Biochemist: Which surface of the target, an ABC transporter family protein from Mycobacteriaceae, does this nanobody cover?

The target sequence is: MGGNDVRRYDLEDLWTVMGLVPQRGYLFSGTVESNLRYGKADATEDEMWAALEVAQAAGFVRQHAAGLQMPVSQGGINFSGGQRQRIAIARAVIRRPGIYLFDDAFSALDVRTDARLRAALREVAADATLIVVAQRISTVADADQIVVLEDGRVTATGTHAELTRRCGTYREICDSQAVFA

The starting nanobody is: QVQLQESGGGLVQAGGSLRLSCAASERTSLLDAMGWFRQGPGKEREFAAAINLSSGSTYYADSVKGRFTISRDNDKNTVYLQMNSLKPDDTAVYYCAANLKFRRRGLDDPSGYNYWGQGTQVTVSS

The predicted pose of the binder on its target:
Amino acid sequence: MGGNDVRRYDLEDLWTVMGLVPQRGYLFSGTVESNLRYGKADATEDEMWAALEVAQAAGFVRQHAAGLQMPVSQGGINFSGGQRQRIAIARAVIRRPGIYLFDDAFSALDVRTDARLRAALREVAADATLIVVAQRISTVADADQIVVLEDGRVTATGTHAELTRRCGTYREICDSQAVFA
Amino acid sequence: QVQLQESGGGLVQAGGSLRLSCAASERTSLLDAMGWFRQGPGKEREFAAAINLSSGSTYYADSVKGRFTISRDNDKNTVYLQMNSLKPDDTAVYYCAANLKFRRRGLDDPSGYNYWGQGTQVTVSS
């Protein structure tokens, strides 16, 4: 059993274990249900509601008379940016990926909704890898490891506490965002 | 913030029975399964039984299969472990555990459980 066998994963297998949430989530015309089923075609109604709850979207979907059949216009333009983003996050969650990639995916959410979503996600994705690209320190301060990039290069890694002690660039970002207190 | 409360532990003679209960302080739509783990003296915590709260599907460790039965209360956030034909080797602290939906760990893996009870002692005398 050489180590090279493990490194020859089919790229399609890698895609099946990943969930990508871009900065601007895109929804397809149809319904909330049909958009969630792009994440998992055989999703149960229970799973769809649970994914919406994690993403903090269950409230506004339930409030609509059609529920999961709530119509979605092309591109999701009938939703606010934050609502659209939360449905896109639910679509990623319902897939139950081993690796989540959030590419500045929380910036459209208000602070309270963002905090609740990330808390719920941390609990349900505790045995998955979460990779979060963000500009706000508050988004990443609780991460197991933070990677500081400057001009496309890694200049430091560590926890929030470690980086505030030993990384001047990280400290400057914290100061500019008033995160130390 | 689900709190789990066990009850029903105690001392029993070999061959006897006990019924453990575990109540969750609330049932959120995110709860997926509840189960029981046990830790004997000087041993690692090991899986005993679990039940999926939606489907009712049950899972047992080989060491308890046929002697233990896990069940749930459909209207309450409570699961039960009926333990029959108890043996001295069943002596352990029994922990209730609950997980959330979308976890990727098996039901027999303690690292896959989000919430844990304080444990209840079961002692089987010879």
């Amino acid at each position: 059993m050489g180590g090279n066998d493990v490194r020859r994963y089919d790229l399609e297998d890698l895609w099946t274990v990943m969930g990508l949430v871009p900065q601007r989530g895109y929804l397809f015309s149809g319904t909330v249900e049909s958009n969630l089923r792009y994440g998992k075609a055989d999703a149960t109604e229970d799973e769809m509601w649970a994914a919406l709850e994690v993403a903090q979207a269950a409230g506004f979907v339930r409030q609509h008379a059609a529920g999961l059949q709530m119509p979605v216009s092309q591109g999701g333009i009938n939703f606010s940016g934050g609502q659209r983003q939360r449905i896109a996050i639910a679509r990623a969650v319902i897939r139950r990926p081993g690796i989540y990639l959030f590419d500045d995916a929380f910036s459209a959410l208000d602070v309270r909704t963002d905090a609740r979503l990330r808390a719920a996600l941390r609990e349900v994705a505790a045995d998955a890898t979460l990779i979060v690209v963000a500009q706000r320190i508050s988004t990443v301060a609780d991460a197991d490891q933070i990677v500081v990039l400057e001009d496309g290069r890694v200049t430091a890694t560590g926890t929030h506490a470690e980086l505030t002690r030993r990384c001047g660039t990280y400290r400057e970002i914290c100061d500019s965002q008033a995160v130390f207190a | 913030q689900v709190q789990l409360q066990e009850s029903g532990g105690g001392l029993v003679q070999a061959g006897g029975s006990l019924r453990l209960s575990c109540a969750a302080s609330e049932r959120t739509s995110l709860l997926d399964a509840m189960g029981w783990f046990r830790q004997g003296p000087g041993k690692e915590r090991e899986f005993a039984a679990a039940i999926n709260l939606s489907s009712g599907s049950t899972y047992y460790a080989d060491s308890v299969k046929g002697r233990f039965t896990i069940s749930r209360d459909n209207d309450k956030n409570t699961v039960y472990l009926q333990m029959n034909s108890l043996k001295p080797d069943d002596t352990a602290v029994y922990y209730c555990a609950a997980n959330l939906k979308f976890r990727r760990r098996g039901l027999d893996d303690p690292s896959g459980y989000n919430y844990w009870g304080q444990g209840t002692q079961v002692t089987v005398s010879s």

Structural biologist: A patch of helices and loops where hydrophobic side chains lie among charged ones. The target's Ala50, Ala51, Val54, Val93, Ile94 and Val124 make the nonpolar part, bordered by Asp46, Glu53, Arg96, Glu123 and Asp127. The binder reaches it mainly through CDR3. Numbering runs sequentially along each chain, not by an antibody scheme. All the structures and effects here are computed predictions about the interface, not measurements.

Biochemist: What does Asp32→Asn + Asn52→Glu do to the binder?

Structural biologist: This variant is more likely to bind, by the model, and becomes the current lead. Neither position, in CDR1 and CDR2 respectively, touches the target consistently before or after. The contacts don't explain the gain, and neither replacement can be credited alone.

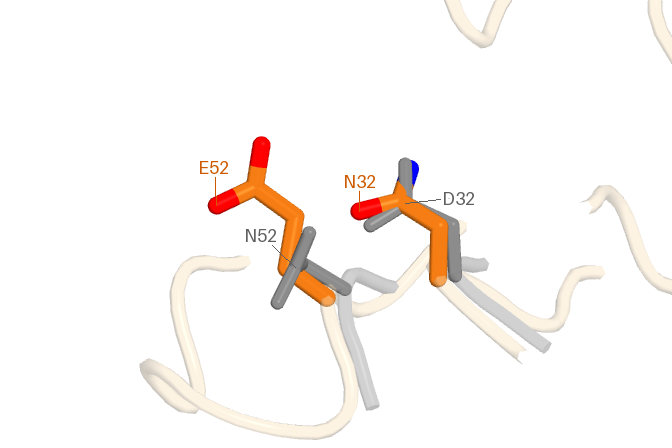
Asp32→Asn + Asn52→Glu, with old side chains gray and new ones orange; target residues, blue in the close-ups, are too distant to appear here. In every panel, a dashed line is a polar contact in that particular model; the text goes by what most predictions agree on, which may be fewer bonds.

Biochemist: What about Arg103→Ile + Arg104→Lys in CDR3?

Structural biologist: The pair is predicted to be very harmful. In the current lead, Arg103 forms a salt bridge with the target's Asp127 and rests against Val124, while Arg104 hydrogen-bonds to the backbone of the target's Arg96. The variant cannot be placed reliably. Isoleucine cannot make that salt bridge, though lysine may share the blame.

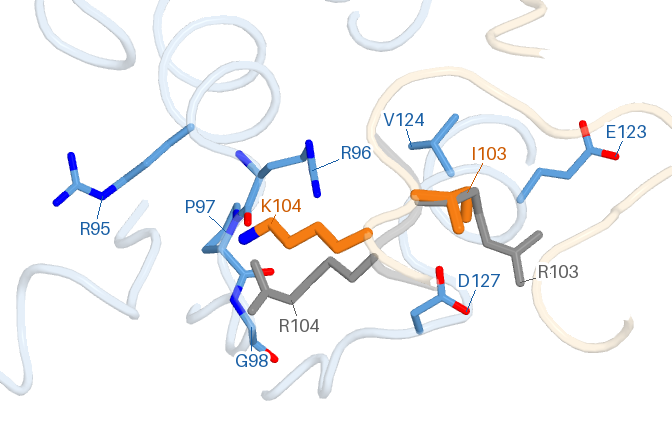
Arg103→Ile + Arg104→Lys, overlaid on the earlier pose, near target Arg96, Val124 and Asp127.

Biochemist: And Arg103→Trp by itself?

Structural biologist: Binding is far less likely, by the model, and no dependable pose emerges. Arginine offers a flexible stalk to the target's Val124 and a positive tip to Asp127. Tryptophan is rigid and neutral, so I infer that hydrophobic bulk is no substitute for that combination.

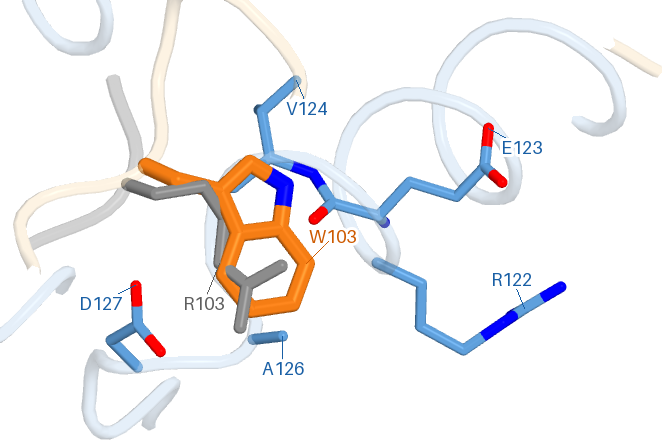
Arg103→Trp, overlaid on the earlier pose, near target Glu123, Val124 and Asp127.

Biochemist: How does Leu30→Val + Gly112→Asn fare?

Structural biologist: It is predicted to be strongly harmful. Leu30 in CDR1 lies against the target's Ala50, Glu53 and Val54, whereas Gly112 in CDR3 has no lasting contact. The variant's position on the target is uncertain. Valine may reach too little of the helix, or losing glycine may strain the loop.

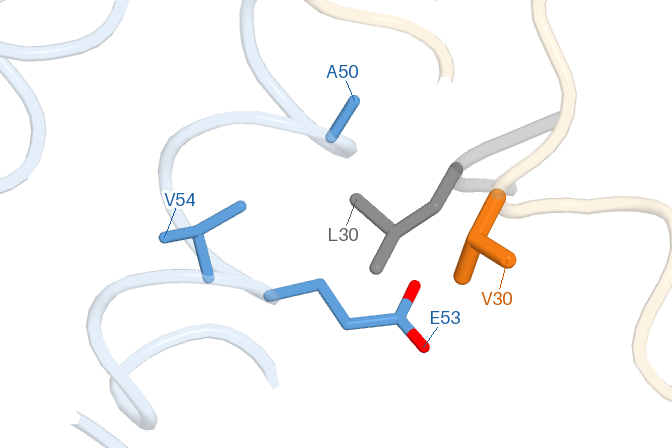
Leu30→Val, overlaid on the earlier pose, beside target Ala50, Glu53 and Val54.

Biochemist: What happens with Ser54→Gly in the binder's CDR2?

Structural biologist: That replacement is predicted to be harmless, with no real gain, so the current lead stays. Serine's hydrogen bond to the target's Asp46 disappears, and glycine adds no contact. The bond seems dispensable, perhaps because water can serve the aspartate equally well.

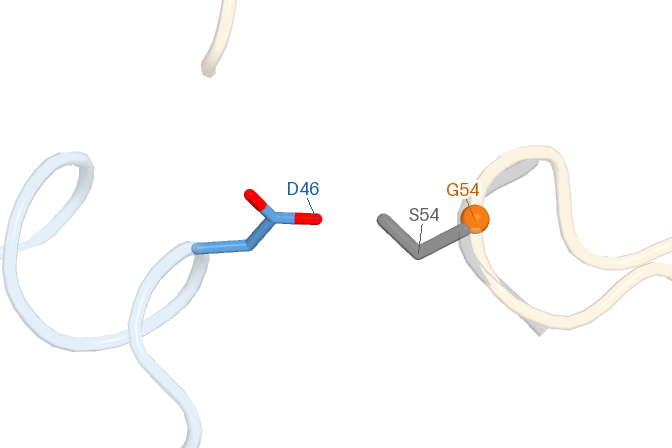
Ser54→Gly beside target Asp46.

Biochemist: And Arg103→Ile + Arg105→Phe?

Structural biologist: By the model, this variant is much less likely to bind. Both binder arginines form salt bridges with the target's Asp127 in the current lead; with both replaced, there is no trustworthy pose. Leaving that carboxylate without its positive partners is a plausible cause, although the separate costs are unknown.

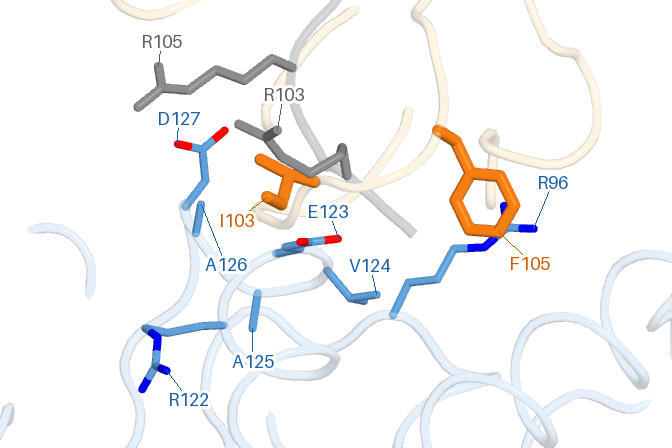
Arg103→Ile + Arg105→Phe near target Arg96, Val124 and Asp127.

Biochemist: What does Arg104→Tyr do?

Structural biologist: It is predicted to be very harmful. Arg104 touches the target's Gly98 and hydrogen-bonds to the Arg96 backbone and, through its own backbone, to Asp127. It also sits close to Arg96's positive charge. Tyrosine removes that repulsion, yet the model finds no convincing placement. Perhaps a broad, stiff ring fits poorly against this loop.

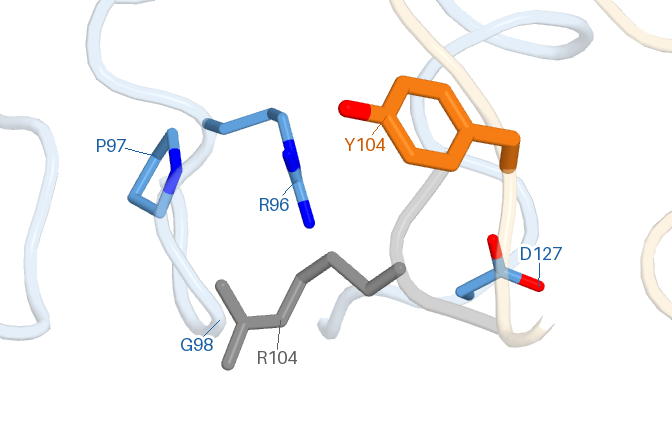
Arg104→Tyr, overlaid on the earlier pose, near target Arg96, Pro97, Gly98 and Asp127.

Biochemist: How about Leu100→Tyr, also in CDR3?

Structural biologist: The model makes binding far less likely. Leucine nestles against the target's Glu123 and Val124, but with tyrosine the complex has no reliable arrangement. I suspect the space suits a compact aliphatic side chain better than a long aromatic one.

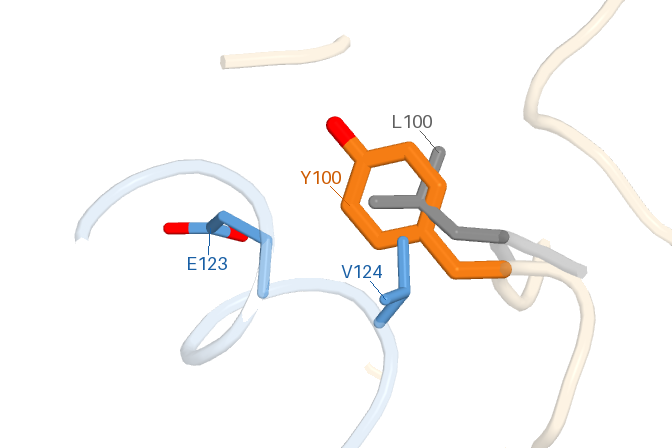
Leu100→Tyr beside target Glu123 and Val124.

Biochemist: What is the effect of Arg105→Gln?

Structural biologist: It is predicted to be harmful. Glutamine still leans on the target's Asp127, as arginine does, but being neutral it loses the salt bridge. That suggests the charge contributes beyond simple contact.

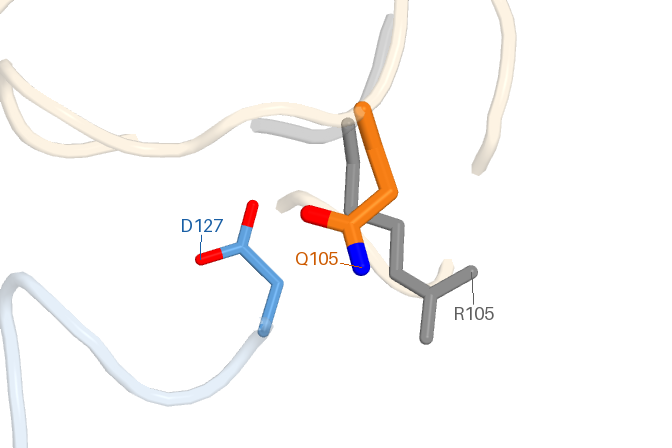
Arg105→Gln beside target Asp127.

Biochemist: And Lys101→Tyr?

Structural biologist: This variant is far more likely to bind, by the model, and takes over as the current lead. Lysine lies against the target's Asp46 and Ala50 without forming a salt bridge; tyrosine covers Glu47 and Ala50. Its ring probably offers the helix a broader packing surface. Elsewhere, the binder's Arg104 gains contact with Arg96, while Leu30 loses touch with Val54.

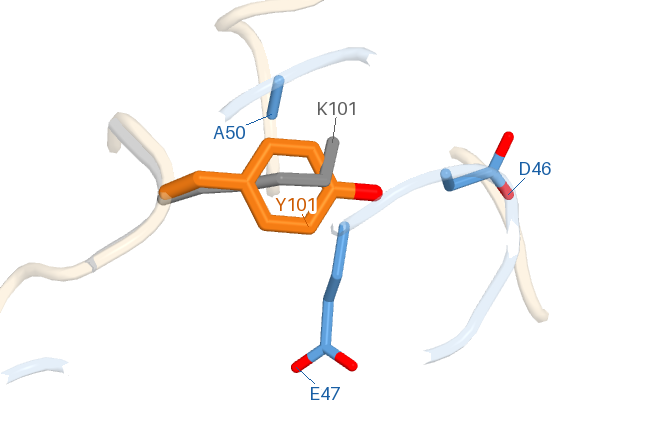
Lys101→Tyr near target Asp46, Glu47 and Ala50.

Biochemist: What comes of Ser29→Phe + Phe102→Asp?

Structural biologist: Together they are predicted to be severely harmful. Ser29 in CDR1 touches the target's Glu53, and Phe102 in CDR3 sits among Ala50, Ala51, Val54, Val93, Ile94, Arg96 and Val124. The variant has no credible pose. Putting a carboxylate in that largely hydrophobic pocket is the likelier culprit, but neither replacement is tested alone.

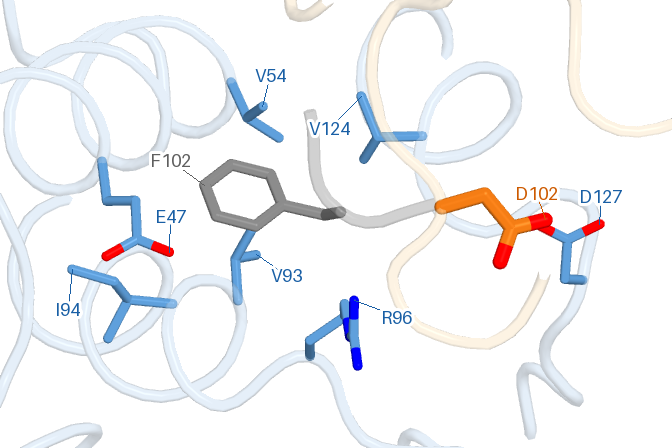
Phe102→Asp, overlaid on the earlier pose, among target Val54, Val93, Ile94, Arg96 and Val124.

Biochemist: What about Tyr115→Gly in CDR3?

Structural biologist: Binding becomes less likely, by the model. Tyrosine hydrogen-bonds to the target's Glu123, and glycine has no side chain to do so. The binder's Leu30 regains Val54, but Arg104 stops packing against Asp127. The missing hydrogen bond may account for part of the cost.

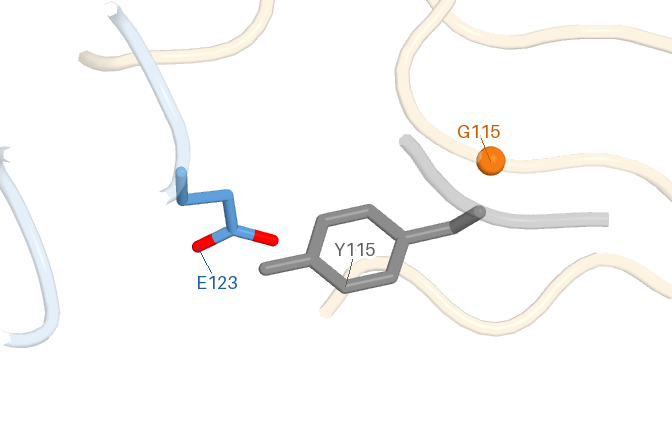
Tyr115→Gly beside target Glu123.

Biochemist: And Tyr115→Glu?

Structural biologist: That is predicted to be very harmful. The hydrogen bond gives way to a negative charge near the target's Glu123, and the binder's Arg105 trades its salt bridge with Asp127 for a backbone hydrogen bond. Repulsion, added to the lost bond, could explain why glutamate costs more than glycine.

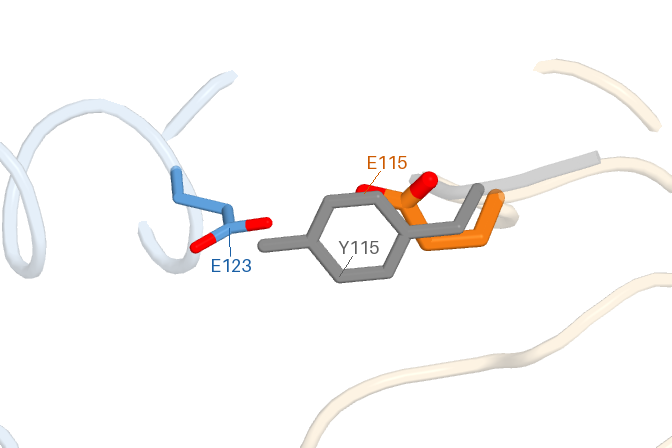
Tyr115→Glu beside target Glu123.

Biochemist: How does Arg104→Leu turn out?

Structural biologist: It is predicted to be helpful, and this variant is now the current lead. Leucine gives up the hydrogen bond to the target's Arg96 backbone and the contacts with Pro97 and Gly98. It still packs against Arg96 and Asp127 and keeps its backbone bond to Asp127, without the like-charge repulsion. Tyrosine is neutral too, so shape presumably matters, though tyrosine was tried in an earlier lead.

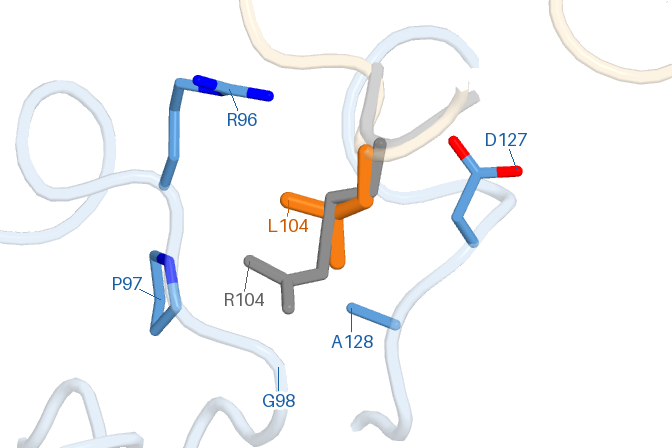
Arg104→Leu near target Arg96, Pro97, Gly98, Asp127 and Ala128.

Biochemist: What does Ser111→Gly + Asn114→Phe do in CDR3?

Structural biologist: The variant is less likely to bind, by the model. Position 111 only grazes the target's Asp127 either way. Phenylalanine rests on Glu123 but cannot make asparagine's hydrogen bond to its backbone. The binder's Arg103 picks up a bond to that backbone and Leu104 reaches Ala128, while Arg105 swaps its Asp127 salt bridge for a backbone hydrogen bond. The lost polar contacts may outweigh the gains, but I can't separate the replacements.

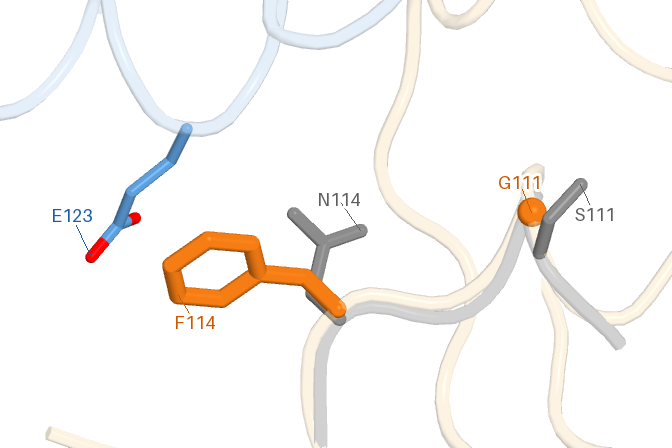
Ser111→Gly + Asn114→Phe, shown with target Glu123.

Biochemist: Which design comes out best overall?

Structural biologist: The one carrying Asp32→Asn + Asn52→Glu + Lys101→Tyr + Arg104→Leu. By the model, it is far more likely to bind than the starting nanobody, and its interface is confidently predicted.

Its sequence is: QVQLQESGGGLVQAGGSLRLSCAASERTSLLNAMGWFRQGPGKEREFAAAIELSSGSTYYADSVKGRFTISRDNDKNTVYLQMNSLKPDDTAVYYCAANLYFRLRGLDDPSGYNYWGQGTQVTVSS

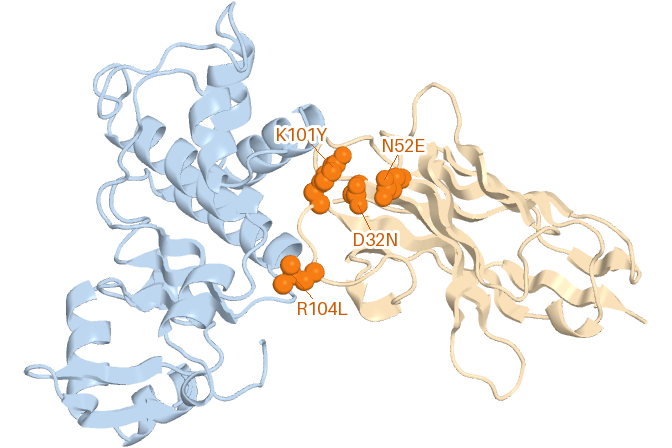
The whole final complex, with the target pale blue, the binder pale orange and side chains that differ from the start as orange spheres.

Biochemist: So what does this target want from a binder?

Structural biologist: The predictions favor a hydrophobic center with well-matched polar partners around it. On the binder, that means Phe102 in the nonpolar pocket, Tyr101 over Glu47 and Ala50, Leu100 against Val124, and Leu104 beside Arg96. Positive Arg103 and Arg105 pair with the target's Asp127, and Tyr115 hydrogen-bonds to Glu123. Leu30 and Asn114 look worth keeping, though they, like Phe102, are only changed in pairs. The Ser54 hydrogen bond appears optional.

The predictions argue against neutral replacements at binder positions 103 and 105, tyrosine at 100 or 104, removing the side chain at 115, and negative charge facing the target's Glu123 or, probably, its hydrophobic pocket.